Interviewer: The target is the nucleotide-binding protein CbuG_1898 from Coxiella burnetii.

Target sequence: MPSFDIQSELNKHEVSNAVDQANREVATRFDFKGSGATYKYEGNSITLQAETDFQLKQMIDILQNKFAKRQIDVAHMKLEDPIIQHKSAQQTVMLLEGIDQTAAKKIIKLIKDQKLKVQAAIQGEKVRVTGKKRDDLQSVIGLLKEQEIGLPLQFDNFRD

Starting binder sequence: MESPEERRRRIKEAAKEMIERLQAMQEFLYEQAERYMADPSKSEEAKRRFMRQVEAIMEIIMKMKRQLNEVLQQ

Here is the predicted structure of the unmutated complex.
Amino acid sequence: MPSFDIQSELNKHEVSNAVDQANREVATRFDFKGSGATYKYEGNSITLQAETDFQLKQMIDILQNKFAKRQIDVAHMKLEDPIIQHKSAQQTVMLLEGIDQTAAKKIIKLIKDQKLKVQAAIQGEKVRVTGKKRDDLQSVIGLLKEQEIGLPLQFDNFRD
Amino acid sequence: MESPEERRRRIKEAAKEMIERLQAMQEFLYEQAERYMADPSKSEEAKRRFMRQVEAIMEIIMKMKRQLNEVLQQ
Repeated sequence: MPSFDIQSELNKHEVSNAVDQANREVATRFDFKGSGATYKYEGNSITLQAETDFQLKQMIDILQNKFAKRQIDVAHMKLEDPIIQHKSAQQTVMLLEGIDQTAAKKIIKLIKDQKLKVQAAIQGEKVRVTGKKRDDLQSVIGLLKEQEIGLPLQFDNFRD
Repeated sequence: MESPEERRRRIKEAAKEMIERLQAMQEFLYEQAERYMADPSKSEEAKRRFMRQVEAIMEIIMKMKRQLNEVLQQ
């Protein structure tokens, strides 16, 4: 029976590659020369270190561009407030993943309200959608792309 | 008649296009800035004044991109 997963996940390798590209850009750009600006990706966060608040703003902009180029939705980023001191600036970017129960129930209700011939069930931090017709599954995807759920969604793990 | 969902999608598409245009403007400005800063005929004072102007423009563009990204997340 055809199925797929609704998820809100990051590809860790693509995130790491985006961070590497961001680090290479700040290492070579003339306006960061001598600044020691760096990104450090650990666990579920990216820490930015720079000398000024303006440099942090530029680094966020660079990072978001690298995410976009690798098709990583920037809505996964939650920017914490920067810490600005004399000649030192730091900012943490949290990387948000998973669909919590509140969001999952909202997604399931949206699907149910459309009266599509599918079943949707919570599977950990994902929602699995199962149906007899692939057209019905595609209708669910179209529906969710048009709705404002409040988090970035991916549709993956298609099975027959 | 356009539904509320269709309007929201159209607004988000427009925001994505504007972000791309702003990114292209930043890249162009950065290239011009790099050329100016590498020019040996420009005094250090002229280079500092130029960079202050570049940074002011970049801050405006980055603020616009932040506002557009907020639209995408709604």

Designer: All structures and outcomes here are computed predictions, not laboratory measurements.

Interviewer: The first binder variant has the replacements E34D, N69S and Q74E. E34 rests against target F30, N69 grazes target Q64 and V74, and Q74 brushes target E148. What happens?

Designer: It is expected to reduce affinity. D34 still meets target F30, but S69 and E74 make no lasting contact, and binder R8 leaves target E148. The added negative charge may be unwelcome beside that glutamate.

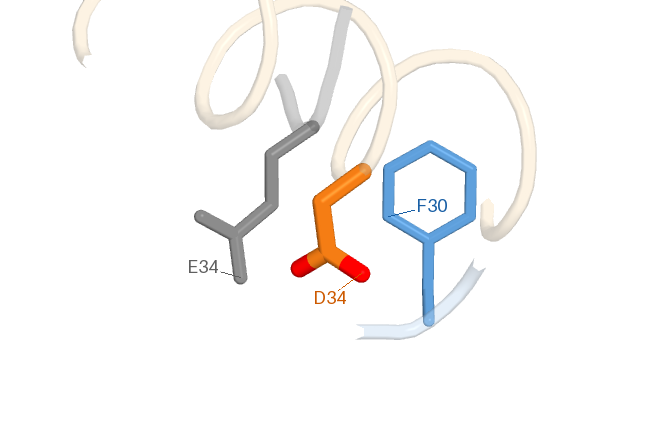
E34D beside target F30, with the old side chain gray, the new one orange and target residues blue. Throughout, dashed lines are the polar contacts of just the one model drawn; the text follows the consensus of the predictions, so the two can differ.

Interviewer: What about E34P, M62K and Q73V? E34 touches target F30, M62 spans target F54, K57, Q58 and D61, and Q73 meets target A75.

Designer: The calculation strongly disfavors them and finds no reliable binding arrangement. Proline may disrupt the binder's first helix, and the lysine may be repelled by target K57.

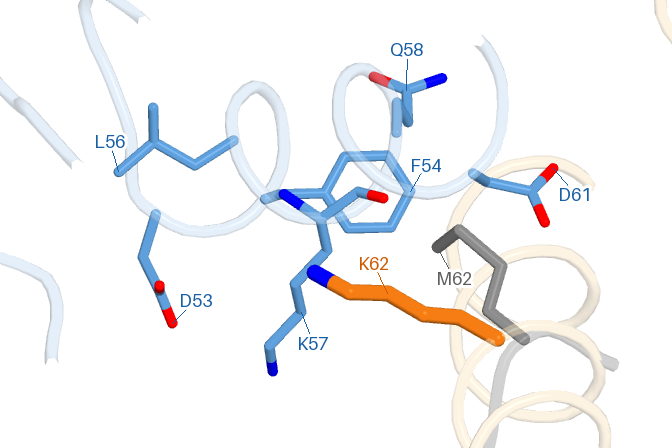
M62K overlaid on the parent's pose, near target F54, K57, Q58 and D61.

Interviewer: And E34K, E55R and M62I? E34 again starts on target F30 and M62 on the target helix from F54 to D61. E55, in the binder's second helix, lies against target F54.

Designer: This variant is expected to enhance affinity and becomes the parent sequence. K34 and R55 keep their predecessors' partners, while I62 touches just target Q58 and D61. Binder M58 now reaches target F54, and binder K65 hydrogen-bonds to target N65. Isoleucine may let the helix seat better, though its contribution isn't isolated.

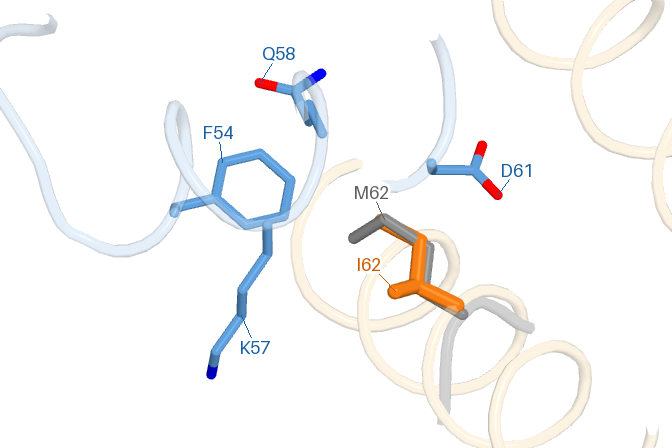
M62I with target F54, K57, Q58 and D61.

Interviewer: Next come A33V, I62V and N69Y. A33 sits on target F30, I62 on target Q58 and D61, and N69 skims target Q64 and V74.

Designer: Together they are expected to reduce affinity sharply. Y69 gains packing and binder E27 pairs with target K69, but V62 loses target Q58. V33 keeps target F30 while binder Y30 and K34 lose their packing there, perhaps crowded out by the valine.

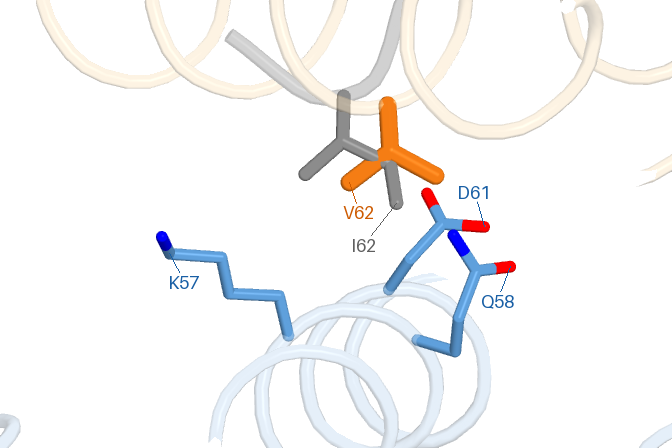
I62V with target K57, Q58 and D61.

Interviewer: How do K65A, Q73F and Q74N fare? K65 forms a salt bridge with target D61 and a hydrogen bond with target N65. The glutamines touch target A75 and, faintly, E148.

Designer: They are heavily disfavored by the calculation, with no dependable placement. Alanine cannot make either of the lysine's polar bonds, which is a plausible cause.

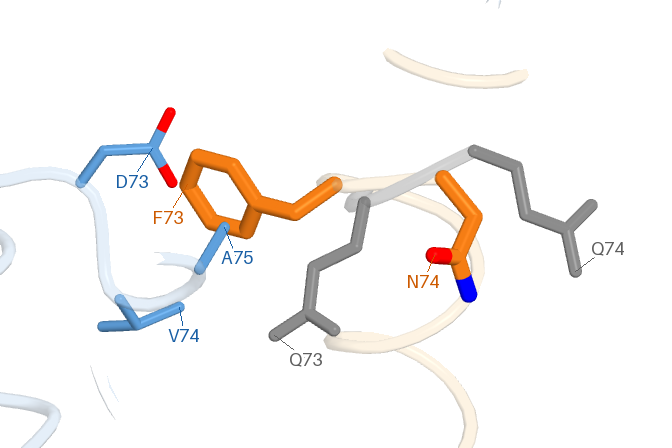
Q73F and Q74N overlaid on the parent's pose, near target D73, V74 and A75.

Interviewer: Consider Q26L, Y30S and Q74E. Q26 hydrogen-bonds to target D61, and Q74 grazes target E148. Y30 lies across target R29 and F30, hydrogen-bonding to the latter's backbone.

Designer: A large reduction in affinity is expected, and the binder's position becomes uncertain. Serine keeps a hydroxyl but probably lacks the reach and surface to replace tyrosine.

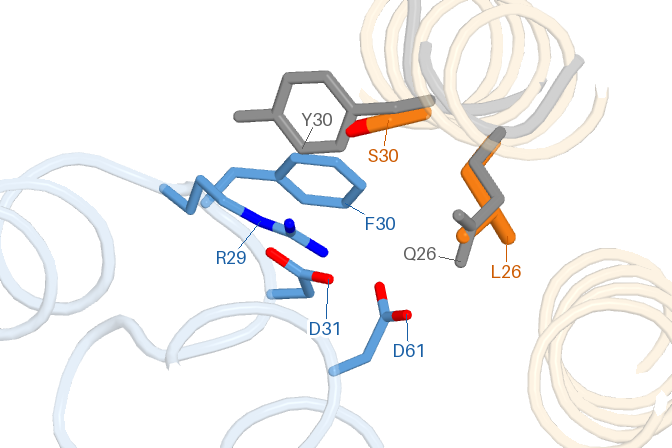
Y30S and Q26L with target R29, F30, D31 and D61.

Interviewer: What of E5A, N69L and Q73S? E5 sits near target E146 and hydrogen-bonds to target Q147. N69 brushes target Q64 and V74, and Q73 meets target A75.

Designer: The calculation favors these replacements, so they join the parent sequence. A5 nestles against target E146 and L69 against target V74, while S73 only skims target A75. Relieving repulsion between two glutamates and adding nonpolar contact may both help.

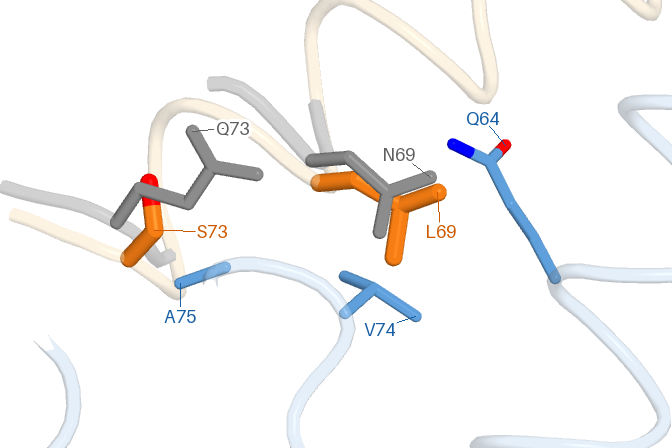
N69L and Q73S with target Q64, V74 and A75.

Interviewer: Now take A5V, Y30K and K65Y. A5 touches target E146, Y30 holds target R29 and F30, and K65 bonds to target D61 and N65.

Designer: This is expected to reduce affinity greatly, and no convincing complex emerges. Lysine would bring positive charge near target R29, and tyrosine cannot form a salt bridge with target D61. Either could be responsible.

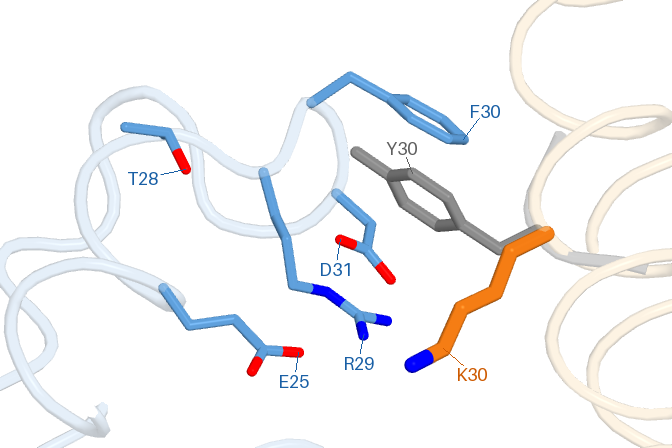
Y30K overlaid on the parent's pose, near target R29, F30 and D31.

Interviewer: And P4R, Q26L and K63D? P4 and K63 have no stable partner on the target, while Q26 hydrogen-bonds to target D61.

Designer: They are expected to enhance affinity and are carried forward. D63 forms a salt bridge with target K57, a likely benefit of reversing the charge. R4 stays free, and L26 hardly reaches target D61, so the old hydrogen bond appears dispensable. Binder Y30, E59 and K65 gain packing against target D31, K57 and D61, respectively.

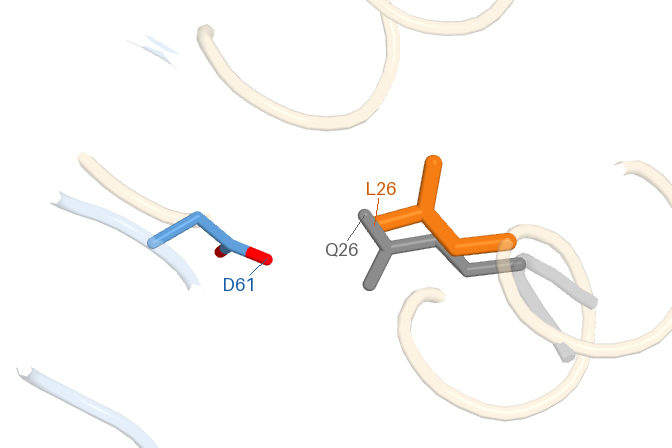
Q26L beside target D61.

Interviewer: What comes of M58I, I62E and K65W? All are in the second helix, where M58 meets target F54, I62 rests on target Q58 and D61, and K65 bonds to target D61 and N65.

Designer: The calculation disfavors this variant by a wide margin and cannot place it reliably. Target D61 would lose a positive partner and gain a negative neighbor, which probably makes that patch repulsive.

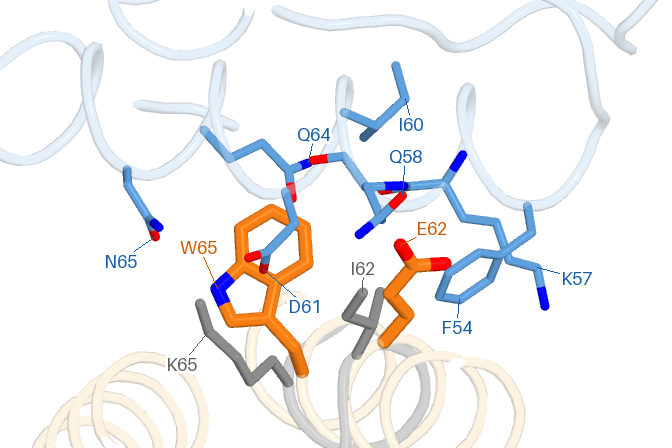
I62E and K65W overlaid on the parent's pose, near target Q58, D61, Q64 and N65.

Interviewer: How about L26A, Y30V and R55E? L26 grazes target D61, Y30 covers target R29 through D31, and R55 leans on target F54.

Designer: That variant is disfavored by the calculation. A26 loses contact, and V30 keeps target R29 and F30 but gives up target D31 and the backbone hydrogen bond. E55 stays on target F54, though binder M58 leaves it, and a salt bridge from binder R9 to target E146 disappears. A less complete fit to the target's F30 loop probably contributes.

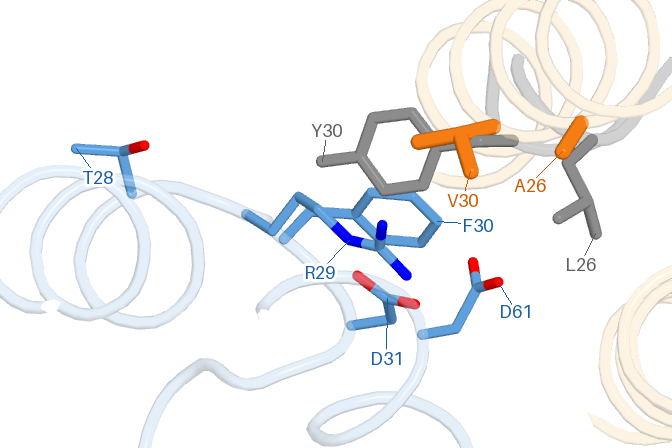
Y30V and L26A with target R29, F30, D31 and D61.

Interviewer: What happens with E44P, R55K and E70K? Neither glutamate has a regular target contact, and R55 lies against target F54.

Designer: Predicted affinity is essentially unchanged, and the parent sequence stays. K55 still meets target F54, while P44 and K70 remain out of contact. Lysine's long, positively charged side chain seems able to stand in for arginine's.

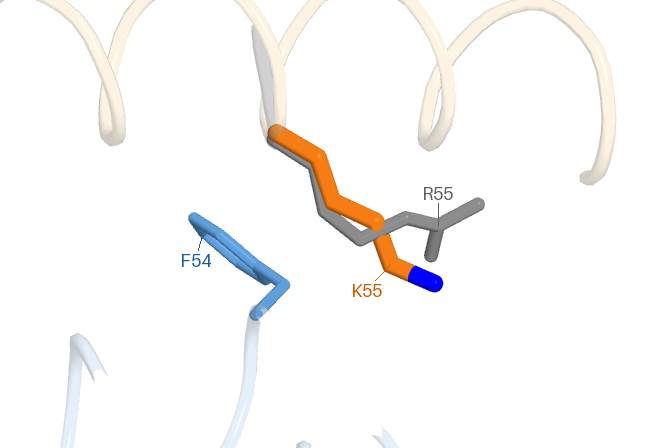
R55K beside target F54.

Interviewer: And A5Y, K12W and Y30R? In the first helix, A5 just reaches target E146, K12 has no lasting target partner, and Y30 spans target R29 through D31.

Designer: These are expected to reduce affinity. Y5 rests on target E146, but binder R9 loses its salt bridge there, and W12 finds no partner. R30 keeps target R29 and F30 but loses target D31 and the backbone hydrogen bond. Binder A33 and M37 also leave target F30, perhaps because the two neighboring arginines push apart.

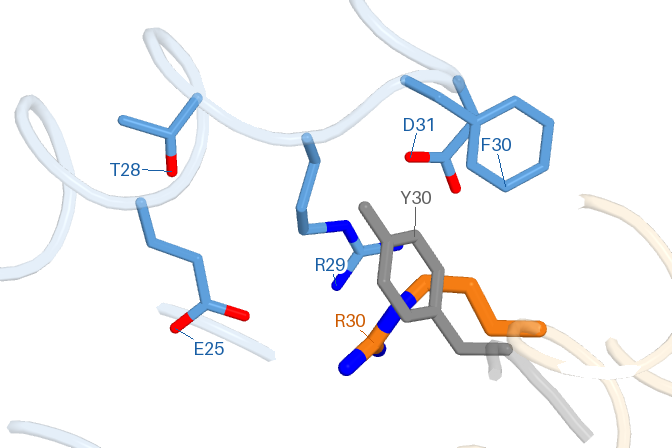
Y30R with target T28, R29, F30 and D31.

Interviewer: How do R55F, E59Y and L69S compare? R55 and E59 both touch target F54, E59 also forms a salt bridge with target K57, and L69 now sits on target Q64.

Designer: The calculation disfavors them. F55 meets target D31 and F54, and Y59 meets target F54 and K57 without the salt bridge. S69 loses contact, and binder R8 and R9 lose their bonds to target E146. The added rings apparently don't make up for the missing interactions.

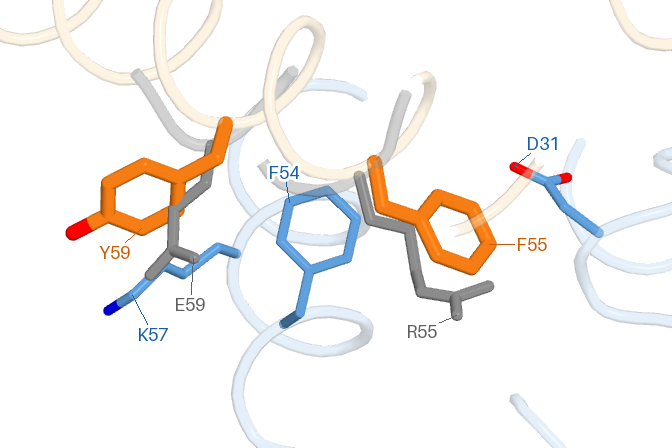
E59Y and R55F with target D31, F54 and K57.

Interviewer: Take R9M, M37L and I62V. R9 pairs with target E146, M37 touches target F30, and I62 lies on target Q58 and D61.

Designer: They are expected to reduce affinity steeply. L37 keeps target F30, but M9 loses the salt bridge and V62 retains only target D61. Both variants containing V62 fare badly, hinting that valine is too short, though neither isolates it.

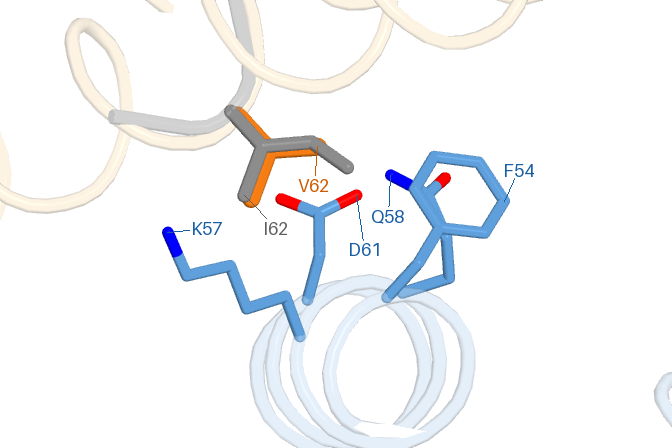
I62V with target F54, K57, Q58 and D61.

Interviewer: What about M58F, I62Q and Q74N? M58 meets target F54, I62 covers target Q58 and D61, and Q74 brushes target E148.

Designer: This variant is strongly disfavored by the calculation. F58 keeps target F54 and N74 settles against target E148, but Q62 loses target Q58. Binder E59 loses its packing on target K57, and binder D63 its salt bridge. A rigid ring at 58 or a polar group at 62 may unseat this part of the helix.

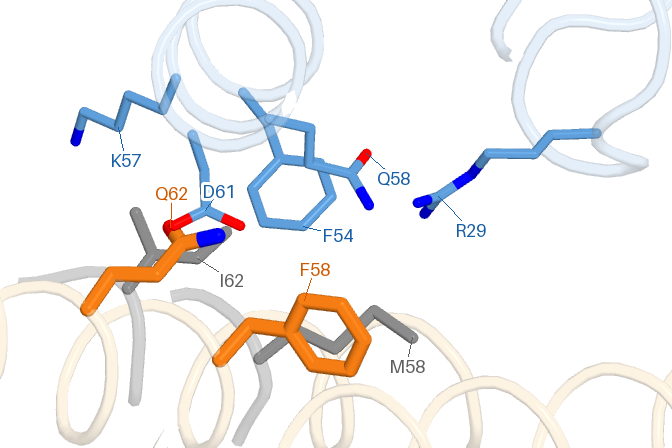
I62Q and M58F with target F54, K57, Q58 and D61.

Interviewer: Which design comes out best overall?

Designer: The one carrying P4R, E5A, Q26L, E34K, E55R, M62I, K63D, N69L and Q73S. The calculation favors it greatly over the start, and its interface is predicted with confidence.

Final binder sequence: MESRAERRRRIKEAAKEMIERLQAMLEFLYEQAKRYMADPSKSEEAKRRFMRQVRAIMEIIIDMKRQLLEVLSQ

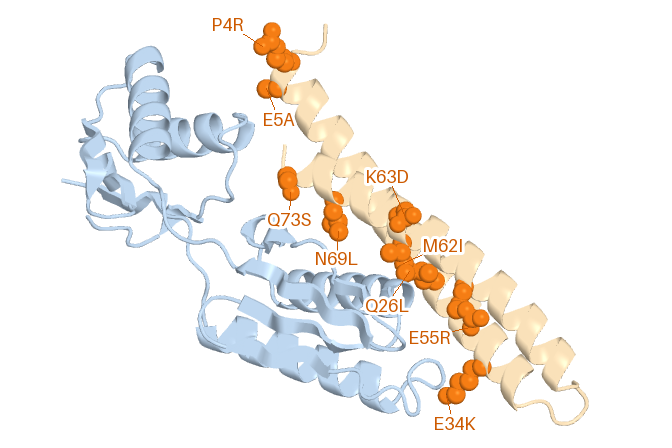
The final complex, with the target pale blue, the binder pale orange and side chains that differ from the start as orange spheres.

Interviewer: What does this target want from a binder?

Designer: The replacements come in groups, so each preference is an inference. On the binder's first helix, the predictions favor tyrosine at 30 across target R29 through D31, with binder A33, K34 and M37 around target F30. Near target E146 and E148, they favor arginines at binder positions 8 and 9 and a small, neutral residue at 5.

On the second helix, they favor arginine or lysine at 55 and methionine at 58 against target F54, and acidic residues at 59 and 63 beside target K57. Isoleucine at 62 suits target Q58 and D61, lysine at 65 suits target D61 and N65, and leucine at 69 suits target Q64.

They disfavor variants with a small or positive residue at 30, proline at 34, a shorter, polar or charged residue at 62, or an uncharged one at 65.